A tryptophan on one β-strand marks one end of the site on this target, a winged helix-turn-helix transcriptional regulator from Actinomycetes. From there the surface runs across a loop proline and neighboring leucines to a short helix bearing a glutamate, and on to a proline-rich loop. The binder is a 92-residue minibinder that lays its first two helices along this surface. All structures here, and every judgment that a change strengthens, weakens or preserves binding, come from computation rather than measurement.

Target sequence: MKLLSRSAAEAYASWFRCVADPTRLQVLHALACELRPMRVGEVAEAVGIAQSTASVHLQRLLDDEFVLVDRSGTASWYLVNAACLEQFPQAADQVMGTLVGSIPLPDAEVEAPWHCRAEAMTTPL

Starting binder sequence: MTEFEKYAEYLIDRLRKVARQLKRSGDSEEKEALIEYLERLLQLLVHAVPFLPSKRIRRKVRRFIRRIGQEFRRDIRNRELLREMRRVARER

The two are predicted to dock like this:
């Protein structure tokens, strides 16, 4: 096992900082369980929090690309980022030096995972 | 192209990679993990369809869902997902 590069350590620390809030973890988990676009009100109801609170947490998750948003209609719809489903669980294993063995992932995205983002989706329009 | 339309194209590319890995896998534990991951990606794709305004992209996604559903019909264990995939594939 190699020592983490500085850049990997910075990326992982950013991800852990983003989820270092119990309410924000519950918001992310609701989206990860439902696997569908959800409005702020639906998220708030699922977690049992005010809509203004859910909105703040969704924005923070959006800023670090744990979620995606579609704002093309009259409401904003949030959806969990599939890249995070793949990459975020591995970060803890990489830090602790344990075997990565929960889910075998396609091998293309292993080197230098900076974010939970879909690389194709982060390409500029 | 909306964020969800770009995401749908990403999911298709991701699903193709997972499908290839599943077909070449010889380990039953790895196959089970890949099937579960395939199902989660398919749920995301199926649930995104109503949010795709482009007819071209919706047709591409529906065609892809139909193809994956036919190819992995016996591997996919989530019956509700299979029903949703069939419903989406039948729509015009």
């Amino acid at each position: 096992m190699k020592l983490l590069s500085r850049s990997a350590a910075e990326a992982y620390a950013s991800w852990f900082r983003c989820v270092a809030d119990p309410t924000r973890l519950q918001v992310l988990h609701a989206l990860a369980c439902e696997l569908r676009p959800m409005r702020v009100g639906e998220v708030a109801e699922a977690v049992g929090i005010a809509q203004s609170t859910a909105s703040v947490h969704l924005q923070r998750l959006l800023d670090d690309e744990f979620v995606l948003v579609d704002r093309s209609g009259t409401a904003s719809w949030y959806l969990v980022n599939a890249a995070c489903l793949e990459q975020f669980p591995q970060a803890a294993d990489q830090v602790m030096g344990t075997l990565v063995g929960s889910i075998p992932l396609p091998d293309a995205e292993v080197e230098a995972p900076w974010h939970c983002r879909a690389e194709a989706m982060t390409t500029p329009l | 192209m909306t964020e969800f339309e770009k995401y749908a194209e990403y999911l298709i590319d991701r699903l193709r990679k997972v499908a290839r890995q599943l077909k070449r896998s010889g380990d039953s534990e790895e196959k089970e993990a890949l099937i579960e991951y395939l199902e989660r990606l398919l749920q995301l794709l199926v649930h995104a369809v109503p949010f795709l305004p482009s007819k071209r992209i919706r047709r591409k996604v529906r065609r892809f869902i139909r193809r994956i559903g036919q190819e992995f019909r016996r591997d996919i264990r989530n019956r509700e997902l299979l029903r949703e995939m069939r419903r989406v594939a039948r729509e015009r």

Each variant is compared with the working design, the best one up to that point. Changes always refer to binder residues.

The first change is F51M, in helix 2, where the phenylalanine lies against the target's P37 and W77. The predicted effect on the binder's hold is a loosening. The variant has no reliable placement on the target, and F51 stays. Proline and tryptophan both pair well with a flat aromatic ring, which a flexible methionine probably imitates poorly.

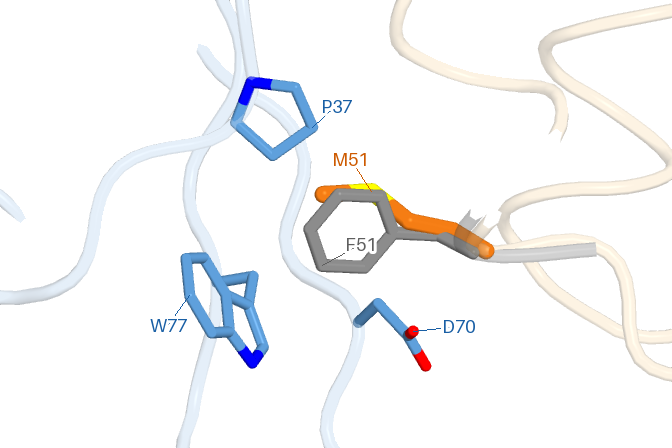
F51M, laid onto the earlier pose, near target P37, D70 and W77, with the old side chain gray, the new one orange and target residues blue. Each close-up shows one of several predicted models, with close polar atoms joined by dashes; the text counts only contacts that most of the models share.

F4V alters a helix 1 residue that nestles among the target's P37, L68, V69, D70 and L79. It yields a much looser binder by prediction and is discarded. No convincing complex emerges. Valine is hydrophobic, but likely too short to span the patch that the ring covers.

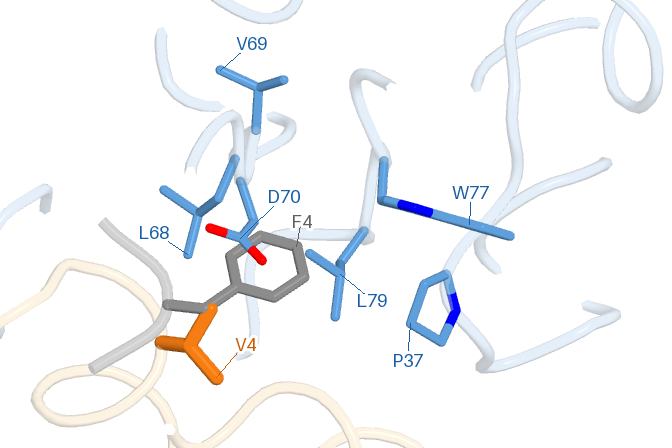
F4V with target P37, L68, V69, D70, W77 and L79.

R14K exchanges one cation for another in helix 1, where the arginine forms a salt bridge with target E86 and also rests on P106. The computed affinity hardly moves, so the working design keeps R14. The pose shifts, and lysine preserves the salt bridge without the P106 contact. The charge pair seems to matter more than which side chain supplies it.

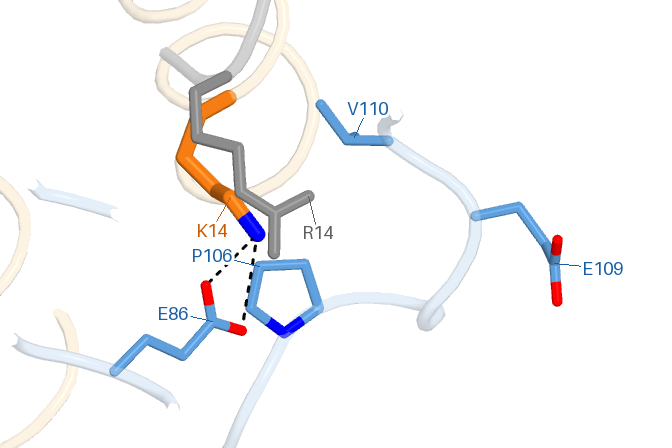
R14K with target E86, P106, E109 and V110.

K6Y and L44Y come together. The binder's K6, in helix 1, only grazes target M121, while L44, in helix 2, sits against target L35, L79 and A82. The pair is predicted to be strongly unfavorable for binding, and neither is kept. With no dependable pose, crowding at the more enclosed position 44 is a plausible cause, though this variant cannot separate the two changes.

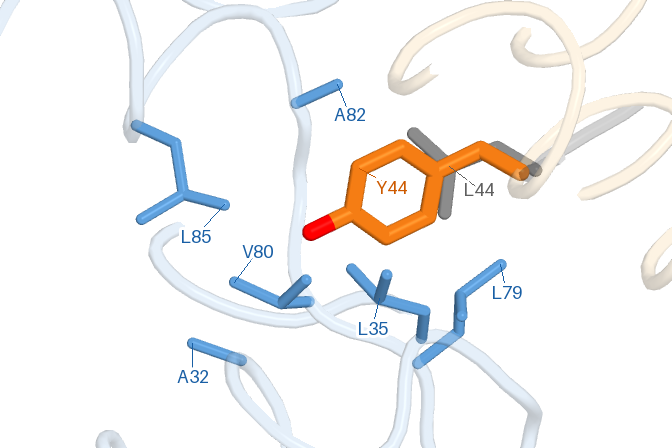
L44Y among target A32, L35, L79, V80, A82 and L85.

Q21N in helix 1 is paired with L34F in helix 2. Both original residues meet the target's P104, the glutamine faintly and the leucine more fully. The modelled hold is neither tighter nor looser, and the working design stands. N21 still brushes the proline and F34 rests on it, suggesting that this edge of the site accepts some variation in size.

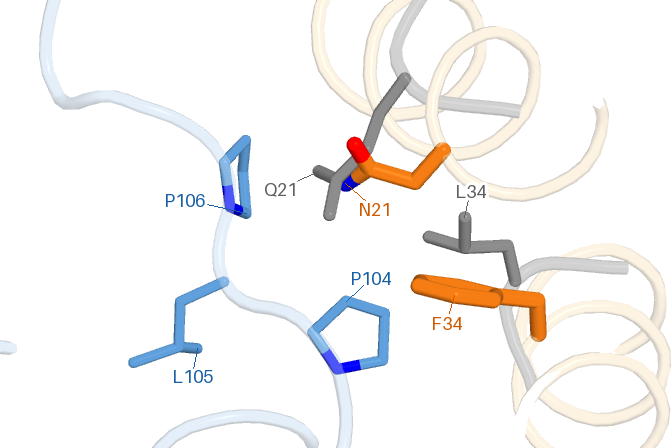
L34F and Q21N beside target P104, L105 and P106.

F4Y adds a hydroxyl to the ring that contacts target P37, L68, V69, D70 and L79. The result is expected to be a far looser binder, and it is set aside. No trustworthy pose is found. Aromatic character alone is evidently not enough: the hydroxyl may lack room, or be buried without a hydrogen-bond partner.

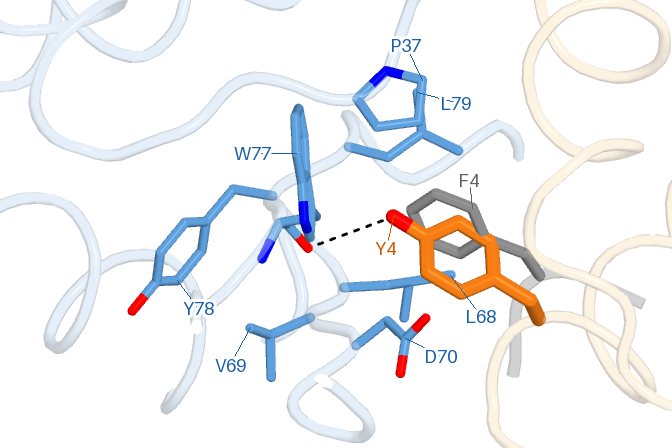
F4Y with target P37, L68, V69, D70, W77, Y78 and L79.

F4D and R14F replace both that ring and the arginine that meets target E86 and P106. Predicted affinity falls steeply, and both changes are dropped. The binder has no well-defined position. Aspartate would put a negative charge on a hydrophobic patch beside target D70, and phenylalanine cannot form a salt bridge. Since other changes at position 4 are damaging alone, the cost of R14F remains unknown.

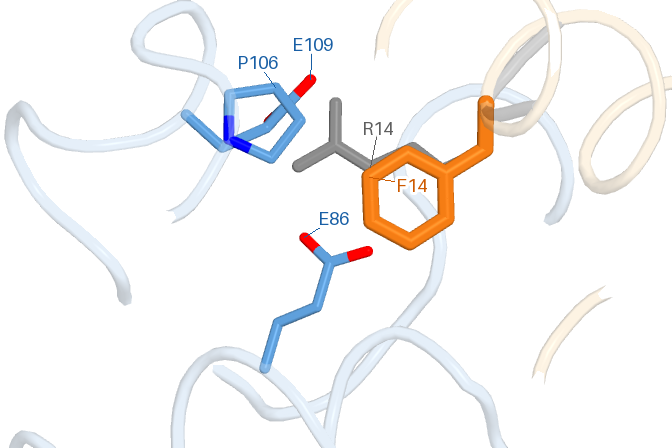
R14F, laid onto the earlier pose, with target E86, P106 and E109.

L44F enlarges the leucine that lies against target L35, L79 and A82, this time with no accompanying change. It is computed to be unfavorable for binding, so L44 remains. The complex cannot be placed with confidence. Together with the earlier tyrosine variant, this suggests a space that fits leucine better than a rigid ring.

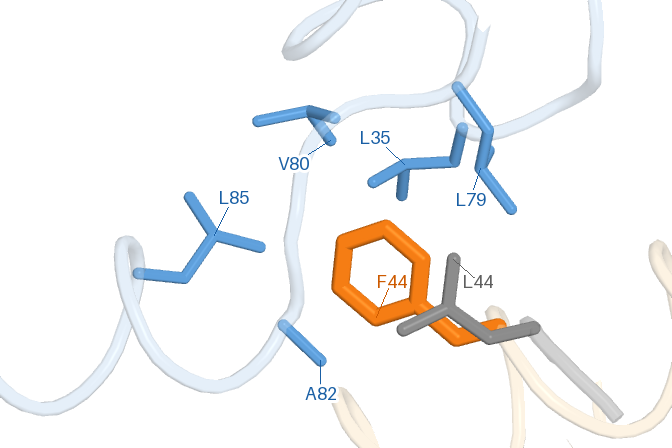
L44F among target L35, L79, V80, A82 and L85.

P53K falls in the loop after helix 2, where the proline makes no lasting contact with the target. The predicted hold is tighter, and this variant becomes the working design. The pose shifts, and K53 lies against target S72 and hydrogen-bonds to it. The long polar side chain may help by reaching the rim of the site, although removing proline could also let the loop settle differently.

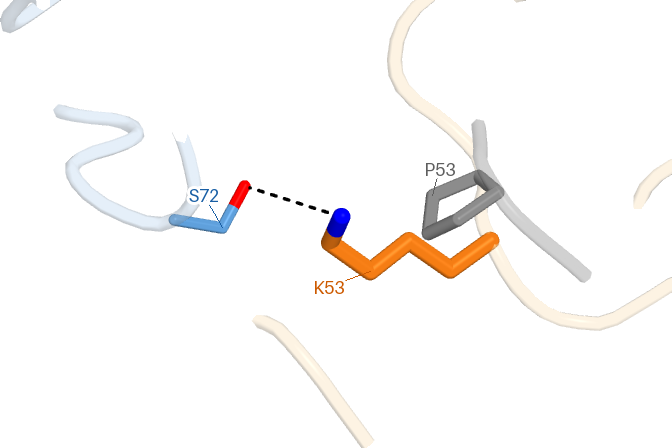
P53K with target S72.

E3T changes a residue at the start of helix 1 that only skims the target's L68 and V69. It yields a tighter binder in the model and is carried forward. The pose adjusts again, with T3 now resting on L68. A small, uncharged side chain with a methyl group probably suits this leucine better than a carboxylate does.

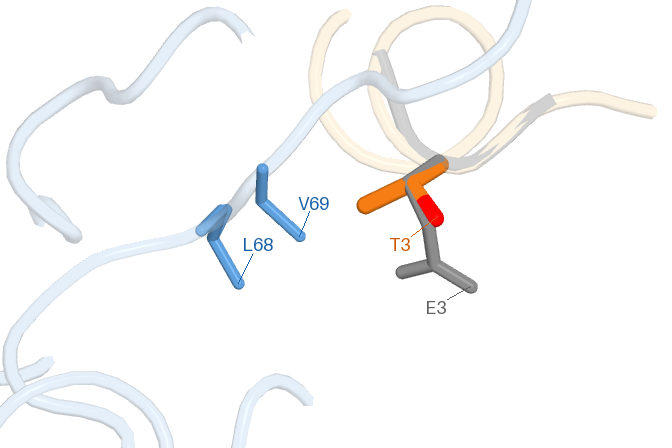
E3T, with the old binder laid onto the new pose, near target L68 and V69.

F51I puts a branched aliphatic side chain in place of the ring against target P37 and W77. The expected affinity drops sharply, and F51 is retained. No credible pose results. As with methionine, hydrophobicity seems an inadequate substitute for an aromatic face.

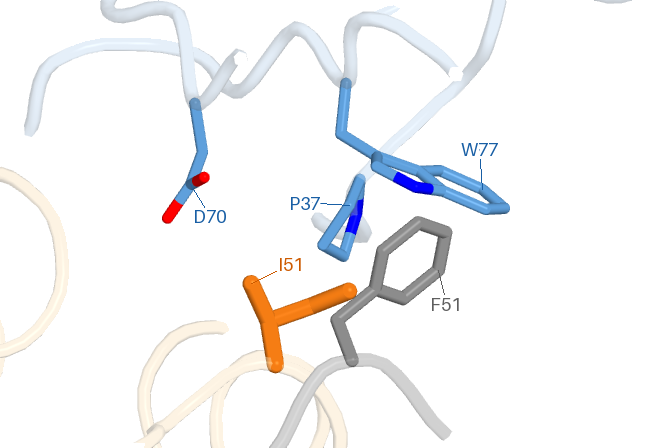
F51I with target P37, D70 and W77.

T3Y replaces the newly introduced threonine on target L68. The change is strongly unfavorable for predicted binding, and T3 stays. The variant has no reliable docked arrangement. Since threonine outranks both glutamate and tyrosine, this position appears to prefer a compact side chain.

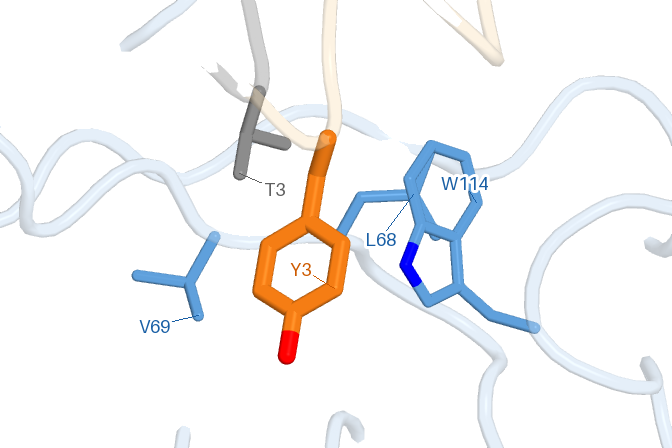
T3Y with target L68, V69 and W114.

F4I offers a larger aliphatic residue than valine to the patch of target P37, L68, V69, D70 and L79. The computed hold is much looser, and the change is rejected. Here a pose is found, but a displaced one. I4 touches only D70 and makes a backbone hydrogen bond with it, as does the binder's T3, while its T2 reaches target S72. Meanwhile the binder's T3, Y7 and Y10 lose target L68, N81 and A83, respectively. The phenyl ring seems to hold helix 1 in register, and the new contacts do not make up for its loss.

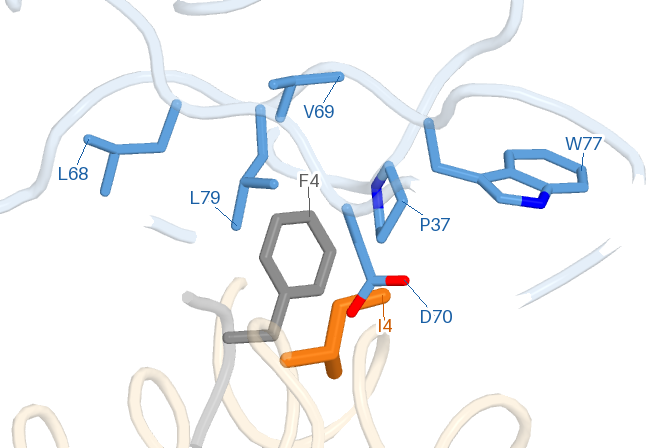
F4I with target P37, L68, V69, D70, W77 and L79.

Y7H and A48I are made together. In helix 1, Y7 lies against target L68, L79 and N81 and hydrogen-bonds to the backbone of V80 and A82; in helix 2, A48 has no consistent contact. The pair yields a tighter predicted binder and enters the working design. H7 keeps L68, N81 and the backbone bond to A82, and now rests on A82, but gives up L79 and the bond to V80. I48 covers target P37 and L79. The binder's Y10, L11 and L44 also gain contact with target A82, while its H47 stops packing against target L35. A smaller ring may let the helices settle closer as isoleucine fills a gap, but neither change can be credited alone.

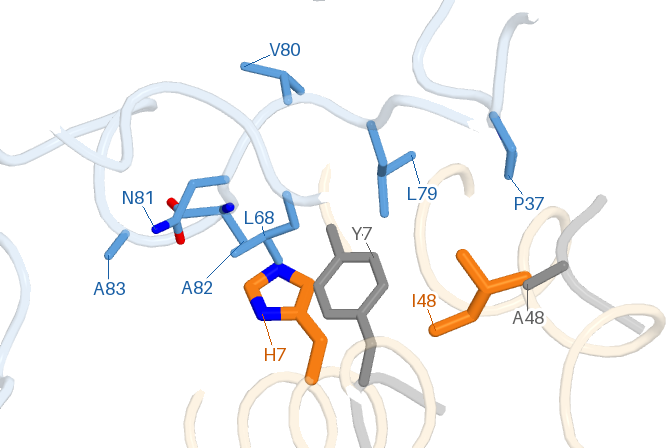
Y7H and A48I with target P37, L68, L79, V80, N81, A82 and A83.

K17F, Y37F and H47S span both helices. K17 has no stable partner on the target, Y37 rests on target E86 and I103, and H47 touches target R36 and hydrogen-bonds to the backbone of L35. Modelled affinity moves upward, and all three changes are adopted. F17 now lies on target P104 and L105, while F37 and S47 keep their predecessors' contacts. The added hydrophobic contact with the loop is an attractive explanation, though no variant isolates it.

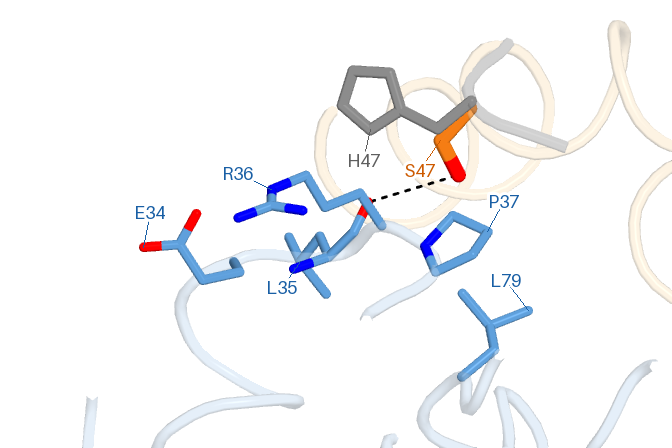
H47S with target E34, L35, R36, P37 and L79.

F17I, I48K and F51T alter the residues lying, respectively, on target P104 and L105, on P37 and L79, and on P37 and W77. The combination is predicted to be very unfavorable for binding and is not kept. No secure pose remains. Lysine would bring charge onto a nonpolar surface, and two rings are lost. Earlier variants suggest that losing F51 could suffice, so the other changes cannot be judged individually.

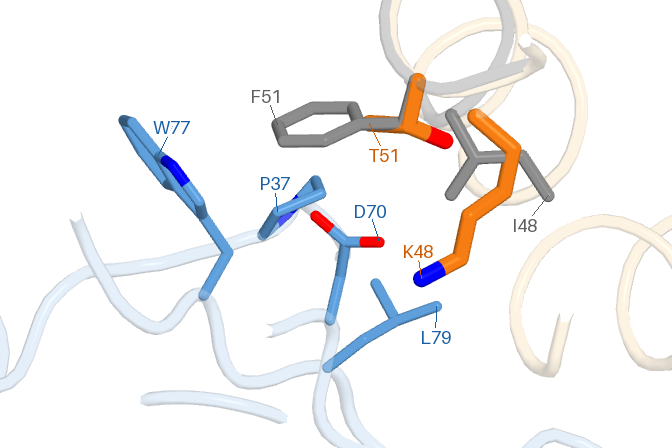
I48K and F51T, laid onto the earlier pose, with target P37, D70, W77 and L79.

The best design overall carries E3T, Y7H, K17F, Y37F, H47S, A48I and P53K. Its predicted binding is far better than that of the start, and its interface is modelled with confidence. The contact between its K53 and target S72 is not evident in the final complex, so the lasting role of that change is uncertain.

Final binder sequence: MTTFEKHAEYLIDRLRFVARQLKRSGDSEEKEALIEFLERLLQLLVSIVPFLKSKRIRRKVRRFIRRIGQEFRRDIRNRELLREMRRVARER

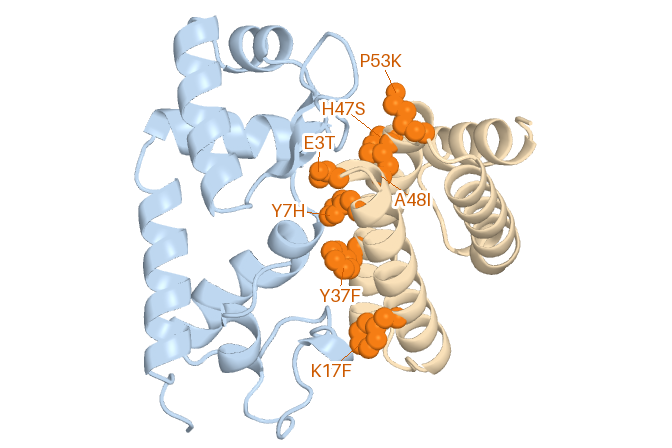
The final complex, with the target pale blue, the binder pale orange and side chains that differ from the start shown as orange spheres.

For this target, the predictions favor phenylalanine at binder position 4, against the target's P37 and strand residues L68 to D70 and L79, and another at position 51, against target P37 and W77. They favor leucine at binder position 44, on target L35, L79 and A82, and a compact threonine at position 3, on target L68. Arginine or lysine at binder position 14 can pair with target E86, and lysine outranks proline at position 53. With less certainty about individual contributions, they favor hydrophobic cover from the binder's I48 on target P37 and L79 and from its F17 and F37 along the target's I103 to L105, together with hydrogen bonds from its H7 and S47 to the target backbone. They argue against aliphatic replacements for the rings at binder positions 4 and 51, a hydroxyl on the ring at 4, and aromatic bulk at 3 or 44.